The target was bacterial aspartate ammonia-lyase, represented by a sequence that may cover only one domain. Its site combined a helical face, a neighbouring set of strands and the loops around them.

Target sequence: MSSLHIGAAGELLVQYRLLRLGIDSARLTTDSGVDLVAYSSEDNTARTIQVKSTDKPVRAGGKGALALGWSLPVDLHAELLATVLLSTDTVWLFTRDEARELASPRARDTMLLNWYVDPTVRGNLAQHQVEAHRIEHKASVLIG

The starting design was a two-helix minibinder of 63 residues: MKELNLSGFTKEEQALILKIEARSEKIIALIEAGKNSEEIKKEFAEHRKEFAEFEKELEKRKQ

The predicted pose of the binder on its target:
């Protein structure tokens, strides 16, 4: 069992998924709040992406229903956020503004973007909103 | 500088990841230097080939 999920595995997965959608990207090695740069040769422009990964859902509040969640800095620098669930190789994509609107405050300098796994549990994002953020649907709109 | 933790990958996968990362560094440098899109496109074409090789290595894990 790979006990250490590789910290870069999520970034590689996002690059791979973008490539399957016809979008080139390059991985940065600095700790700048940007993990990937997606590139368009048509207008020689780049979009910045921060990637956040998790292995599995956890119980909300330790005892509640299972939720997927990612901790974000409140000063999110990248233009886009990609969230990754490594256990299913699922990727969602958000603009910085969408991420800020959808996330809940968690600490002075962090916020939590999450939703329940069970579609019958309400209170976060509705499941149609979650599906609409899948990278397969959002990448062409946000990166283009 | 963040380090890429490769311990969950096979030796063959690790070699390809390092190749991909070296290409990414070159591409980022070209973008930062303001090089023209033709030069950057050529590097991304090689990058895509390296990802295709990586995909083939990953597929070997399927039984």
């Amino acid at each position: 069992m790979s006990s250490l999920h590789i910290g870069a595995a999520g970034e590689l997965l996002v690059q791979y998924r973008l490539l399957r959608l016809g979008i080139d990207s390059a991985r940065l090695t600095t700790d700048s709040g940007v993990d990937l740069v997606a590139y368009s040769s048509e207008d020689n422009t780049a979009r910045t992406i921060q990637v956040k990964s998790t292995d599995k859902p956890v119980r909300a509040g330790g005892k509640g229903a299972l939720a997927l969640g990612w901790s974000l800095p409140v000063d999110l620098h990248a233009e886009l956020l990609a969230t990754v669930l490594l256990s299913t190789d699922t990727v969602w994509l958000f603009t910085r503004d969408e991420a800020r609107e959808l996330a809940s405050p968690r600490a002075r300098d962090t916020m939590l973007l999450n939703w329940y796994v069970d579609p019958t549990v309400r209170g976060n994002l509705a499941q149609h909103q979650v599906e609409a953020h899948r990278i397969e649907h959002k990448a062409s709109v946000l990166i283009g | 500088m963040k380090e890429l933790n490769l311990s969950g990958f096979t030796k063959e996968e690790q070699a390809l990841i390092l190749k991909i990362e070296a290409r990414s560094e070159k591409i980022i440098a070209l973008i930062e230097a303001g090089k023209n899109s033709e030069e950057i496109k050529k590097e991304f074409a090689e990058h895509r080939k390296e990802f295709a090789e990586f995909e083939k290595e990953l597929e070997k894990r399927k039984q």

All structures and binding effects were model predictions, and experiments might show otherwise. Each variant was made from, and compared with, the best design at that point, called the current lead. Target residues are identified as such, and all others belong to the binder.

The H47Q variant was predicted to bind better than the starting design. In helix 2, H47 had hydrogen-bonded to the backbone of target S25, whereas glutamine only grazed target Q15 and S25. The loss of a hydrogen bond did not explain the gain. This variant became the current lead.

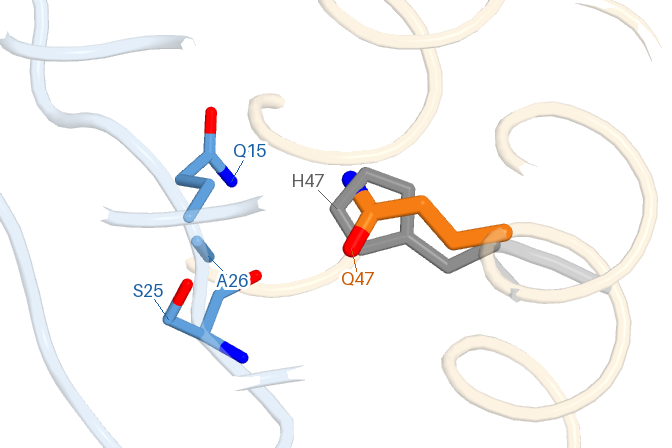
H47Q beside target Q15, S25 and A26, with the old side chain in gray, the new one in orange and target residues in blue. Dashes in these pictures mark polar contacts in a single prediction; some don't hold up in repeat predictions, and the text doesn't count them.

The predicted effect of K2S/G8L/F44Y/E55V was a much looser hold, with no reliable bound arrangement. In the N-terminal loop, K2 had formed salt bridges with target E11 and D35, while G8 had no persistent contact. In helix 2, F44 had rested against target D24, S25 and Y39, and E55 had hydrogen-bonded to target Y16 and paired with target R20. Removing charge pairs at two separate places may have contributed, but no mutation was isolated. The current lead was kept.

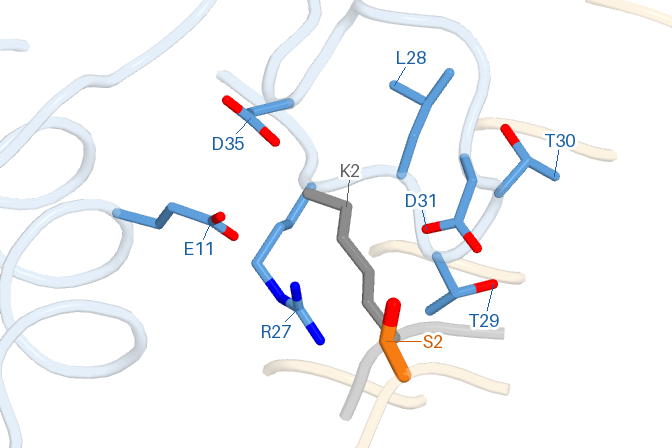
K2S near target E11, R27, T29 and D35, with the variant laid onto the earlier design's pose.

Given I31F/R48K, the model expected greatly diminished binding and could not place the binder with confidence. I31, in helix 1, had only brushed target V37. R48, in helix 2, had lain against target L19 and formed a salt bridge with target D24. Lysine retains the charge but lacks arginine's broad hydrogen-bonding group, and phenylalanine may have crowded the target's strands. Either could have been responsible, and neither was retained.

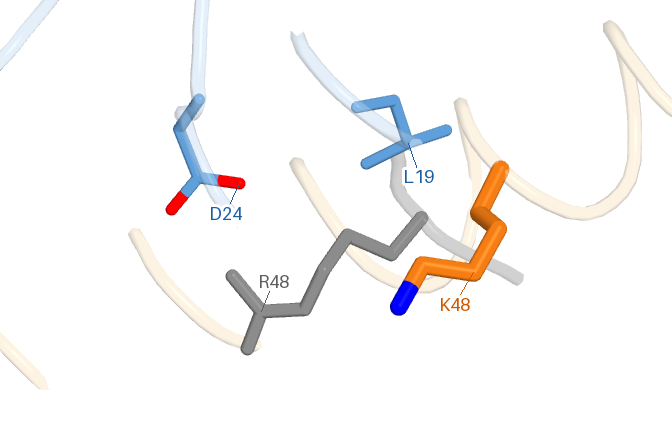
R48K beside target L19 and D24.

Put simply, E25Q/F54L made the binder stick more tightly in the prediction. E25, in helix 1, had lacked a steady partner, whereas Q25 hydrogen-bonded to the backbone of target R27, plausibly because an amide can donate a hydrogen bond and a carboxylate cannot. In helix 2, the smaller L54 kept little of the packing that F54 had made with target L12. K41 also exchanged contact with target S41 for a hydrogen bond to target N44. The contributions were not separated, and both mutations were carried forward.

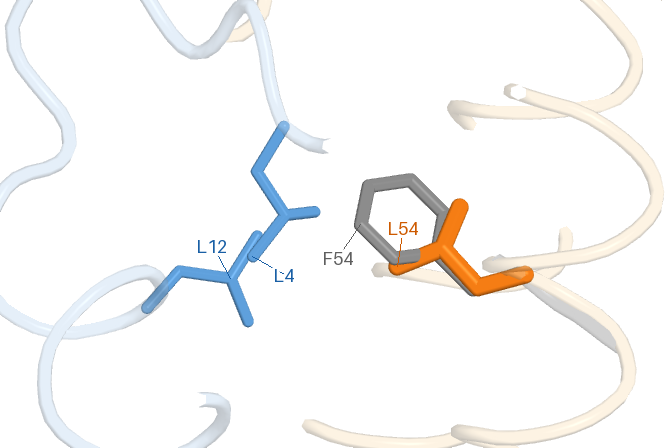
F54L beside target L4 and L12.

For E55N, the computed consequence was that binding worsened. E55 had both packed against and hydrogen-bonded to target Y16, but asparagine scarcely reached that ring, and F51 lost its packing there too. The shorter, neutral side chain apparently served the target helix less well, and glutamate was kept.

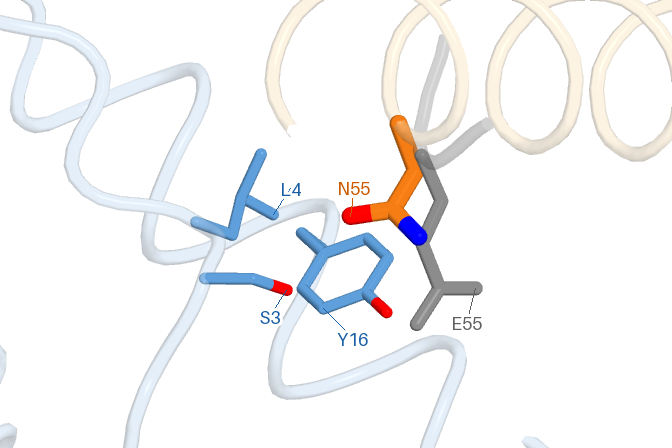
E55N with target S3, L4 and Y16.

The model judged I28W detrimental to binding. From helix 1, isoleucine had contacted target A26, L28 and V37. Tryptophan kept the latter two but lost target A26, and the hydrogen bond from K41 to target N44 disappeared. The bulky indole probably fitted this nonpolar patch less well, and it was not adopted.

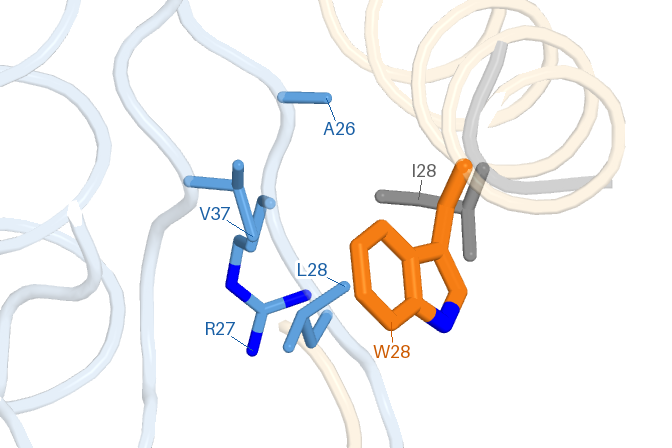
I28W with target A26, R27, L28 and V37.

The change E3K/I28V/K41N/E50H gave a tighter predicted hold. The smaller V28 packed only against target L28, and N41 gave up the hydrogen bond to target N44 for glancing contact with target Y39 and S41. Position 3 still only skimmed target R27, and position 50 remained without a steady partner. Elsewhere, K2 gained a backbone hydrogen bond to target R27, and S37 settled against target S41. A small adjustment in seating may have outweighed the losses, although no single mutation could be credited. All four entered the current lead.

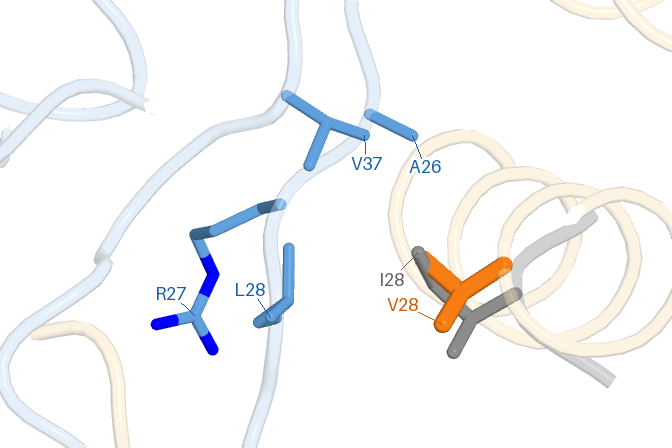
I28V with target A26, R27, L28 and V37.

With K2I/N5Y/V28I/F51L, expected binding was sharply diminished, and no dependable pose emerged. K2I removed the charge that had paired with target E11 and D35, while F51L removed a helix 2 ring that had spanned target L12, Q15, Y16 and L19. N5 had been peripheral, near target G7 and A9, and V28I restored a residue present in earlier leads. Positions 2 and 51 were therefore the likelier causes. The variant was set aside.

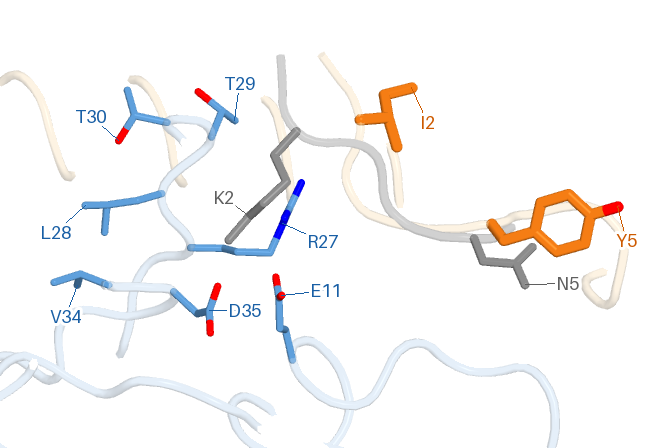
K2I and N5Y with target E11, R27, T29 and D35, the variant superimposed on the earlier design's pose.

In short, Q25H/S37F/I40Y/E55P was predicted to make the binder stick far less tightly. H25 preserved packing with target T29, but F37 lost the contact with target S41, and Y40 hardly met target Y39, against which I40 had rested. P55 lost the interactions with target Y16 and R20, and proline may also have distorted helix 2. The binder shifted, separating F44 from target A26 and L58 from target L4 and breaking the K2 backbone bond to target R27. New contacts of N5 with target H5 and F9 with target A9 evidently did not compensate, so the current lead stood.

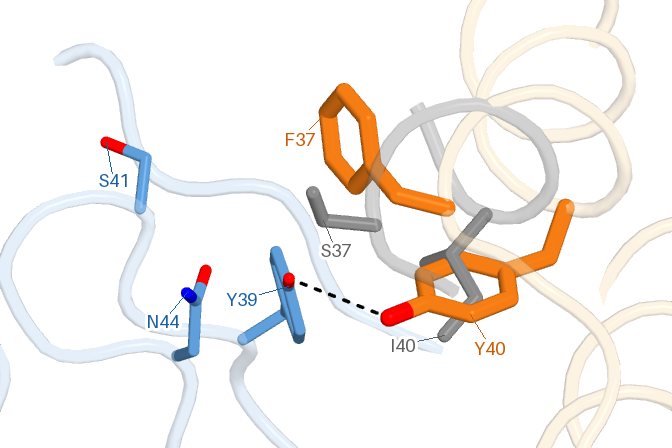
S37F and I40Y with target Y39, S41 and N44.

As a consequence of F44L alone, predicted binding worsened greatly, leaving no well-defined complex. The phenylalanine had covered target D24, S25, A26 and Y39. Because leucine is also hydrophobic, the result suggested that this surface needed the ring's breadth and flat shape. F44 was retained.

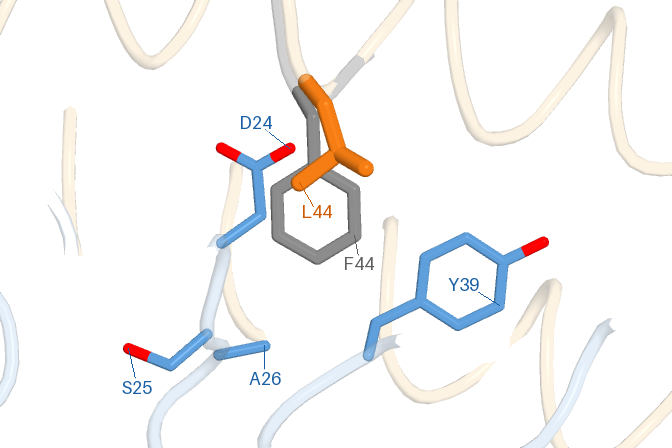
F44L with target D24, S25, A26 and Y39, the variant laid onto the earlier design's pose.

The computed verdict on I27M/S37F/F44I/E55R was strongly detrimental, and the binder's position became uncertain. I27 had contacted target A26, and S37 target S41. The variant again lacked the ring at position 44, and it put a positive charge where E55 had paired with target R20. Given the F44L result, losing the ring might have sufficed, with charge repulsion a possible further cost. None of these mutations was kept.

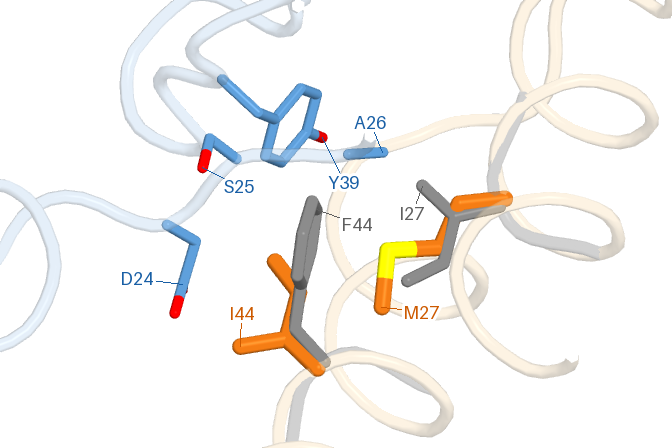
F44I and I27M with target D24, S25, A26 and Y39, the variant overlaid on the earlier design's pose.

The modelled effect of L4H/L54F/E55D/K62E was a looser hold. In the N-terminal loop, H4 stayed against target R27 but lost target A9. D55 kept the interactions with target Y16 but not the salt bridge to target R20, perhaps because aspartate is shorter. Position 54 remained marginal, E62 lost a faint contact with target S2, and S37 gained one with target N44. Positions 4 and 55 offered the most plausible explanations. The current lead was unchanged.

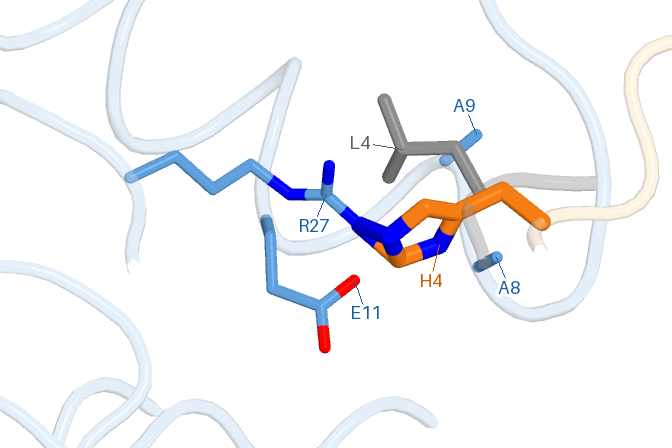
L4H with target A8, A9, E11 and R27.

Given K2M/E21L/F51V/L58Y, the model expected much weaker binding and found no convincing placement. Nonpolar residues replaced both K2 and E21, the helix 1 salt-bridge partner of target R27. Valine offered the target helix less surface than F51, and tyrosine added bulk where L58 had met target S3 and L4. These possible costs could not be disentangled, and the variant was dropped.

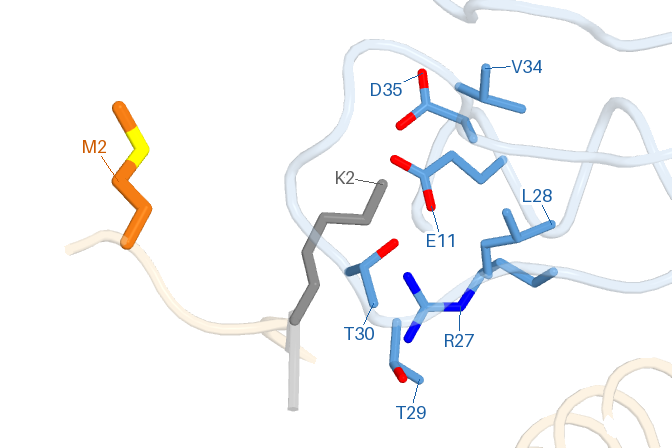
K2M near target E11, R27, T29 and D35, with the variant placed on the earlier design's pose.

Stated simply, K2Y made the binder stick less tightly in the model. Lysine had bridged target E11 and D35, despite the nearby positive charge of target R27, and had made backbone hydrogen bonds with target R27 and T29. Tyrosine merely brushed target R27, and M1 lost its packing with target T29. This single mutation suggested that the lysine helped fasten the N-terminus to the acidic pair. K2 was kept.

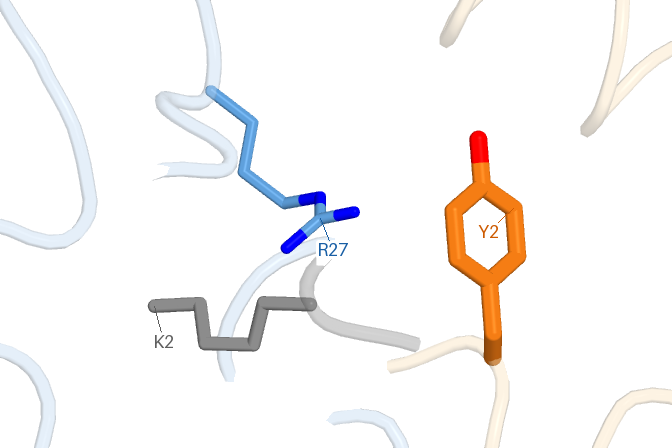
K2Y beside target R27, with the old binder laid onto the new pose.

For E21Q, predicted binding held about level. Glutamine remained against target R27 and replaced the salt bridge with hydrogen bonds to that residue, including its backbone. K2 gained contact with target D31, S24 with target Q15 and S37 with target N44, while the K2 backbone bond to target R27 and the L58 contact with target L4 were lost. A neutral polar group thus seemed able to substitute for the charge, but with no clear gain it was not adopted.

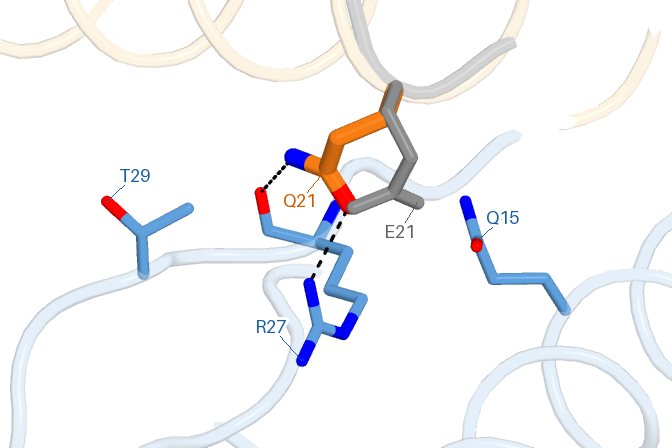
E21Q with target Q15, R27 and T29.

The F44V mutation was predicted to be highly detrimental, yielding no trustworthy pose. Valine is short and branched close to the backbone, and presumably could not span target D24, S25, A26 and Y39 as phenylalanine had. This agreed with F44L, and the current lead was retained.

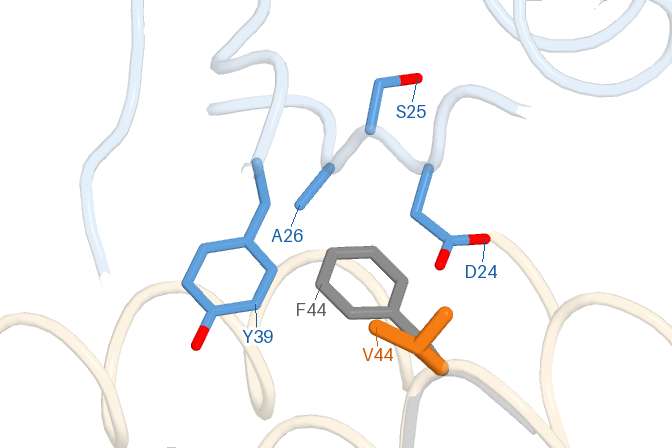
F44V with target D24, S25, A26 and Y39, the variant superimposed on the earlier design's pose.

The change I31V/F44I left the predicted hold far looser and the bound arrangement unresolved. Both original side chains had leaned on target Y39, and both replacements were smaller. The single mutations at position 44 pointed to the missing ring as the probable cause, leaving the effect of I31V unknown. Neither was carried forward.

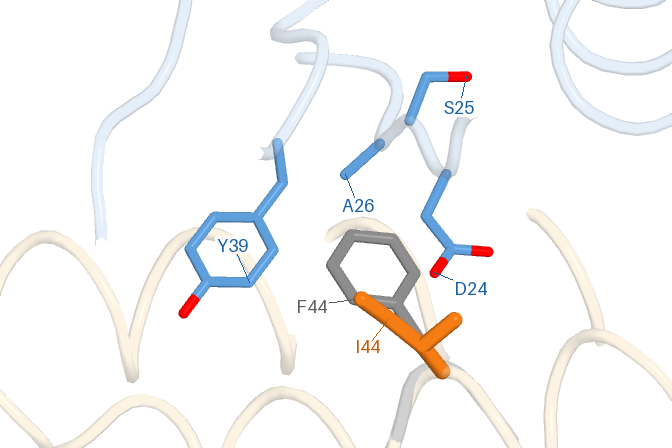
F44I with target D24, S25, A26 and Y39, the variant laid onto the earlier design's pose.

With E59H, expected binding was essentially unaltered. Near the end of helix 2, E59 had only grazed target S3, and histidine made no lasting contact. The position appeared to contribute little, and E59 was kept.

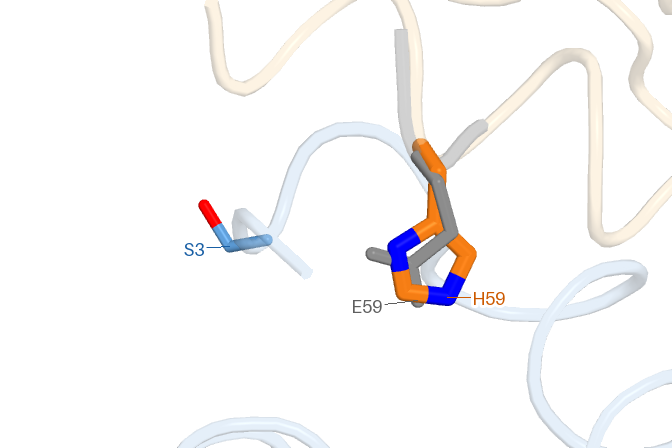
E59H near target S3.

The best design overall carried E3K/E25Q/I28V/K41N/H47Q/E50H/F54L. It was predicted to bind far better than the starting design, with a confidently modelled interface.

Final sequence: MKKLNLSGFTKEEQALILKIEARSQKIVALIEAGKNSEEINKEFAEQRKHFAELEKELEKRKQ

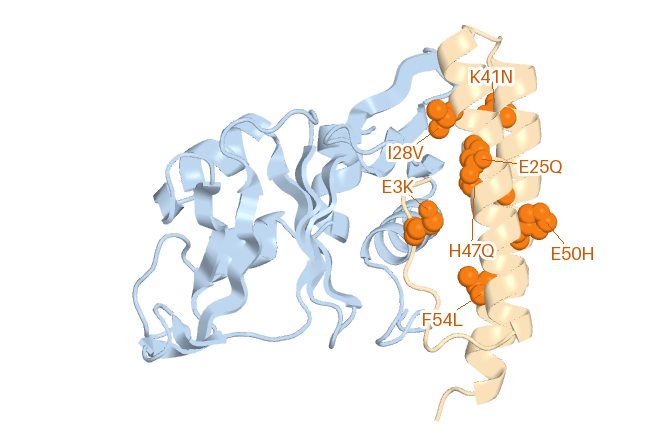
The final complex, with the target in pale blue, the binder in pale orange and side chains that differ from the start as orange spheres.

Taken together, the predictions most clearly favored phenylalanine at position 44, lying across target D24, S25, A26 and Y39. They also favored lysine at position 2 for target E11 and D35, and glutamate at position 55 for target Y16 and R20. Position 21 accepted either glutamate or glutamine against target R27. Position 28 suited a modest aliphatic residue beside target L28, and glutamine was preferred to histidine at position 47. F51 on the target helix and R48 at target D24 also appeared worth preserving, although neither was changed alone. The predictions argued against aliphatic replacements for F44, tryptophan at position 28, exchanging K2 for an uncharged residue and shortening E55. Every predicted gain came from adjusting other positions while K2, F44 and E55 stayed in place.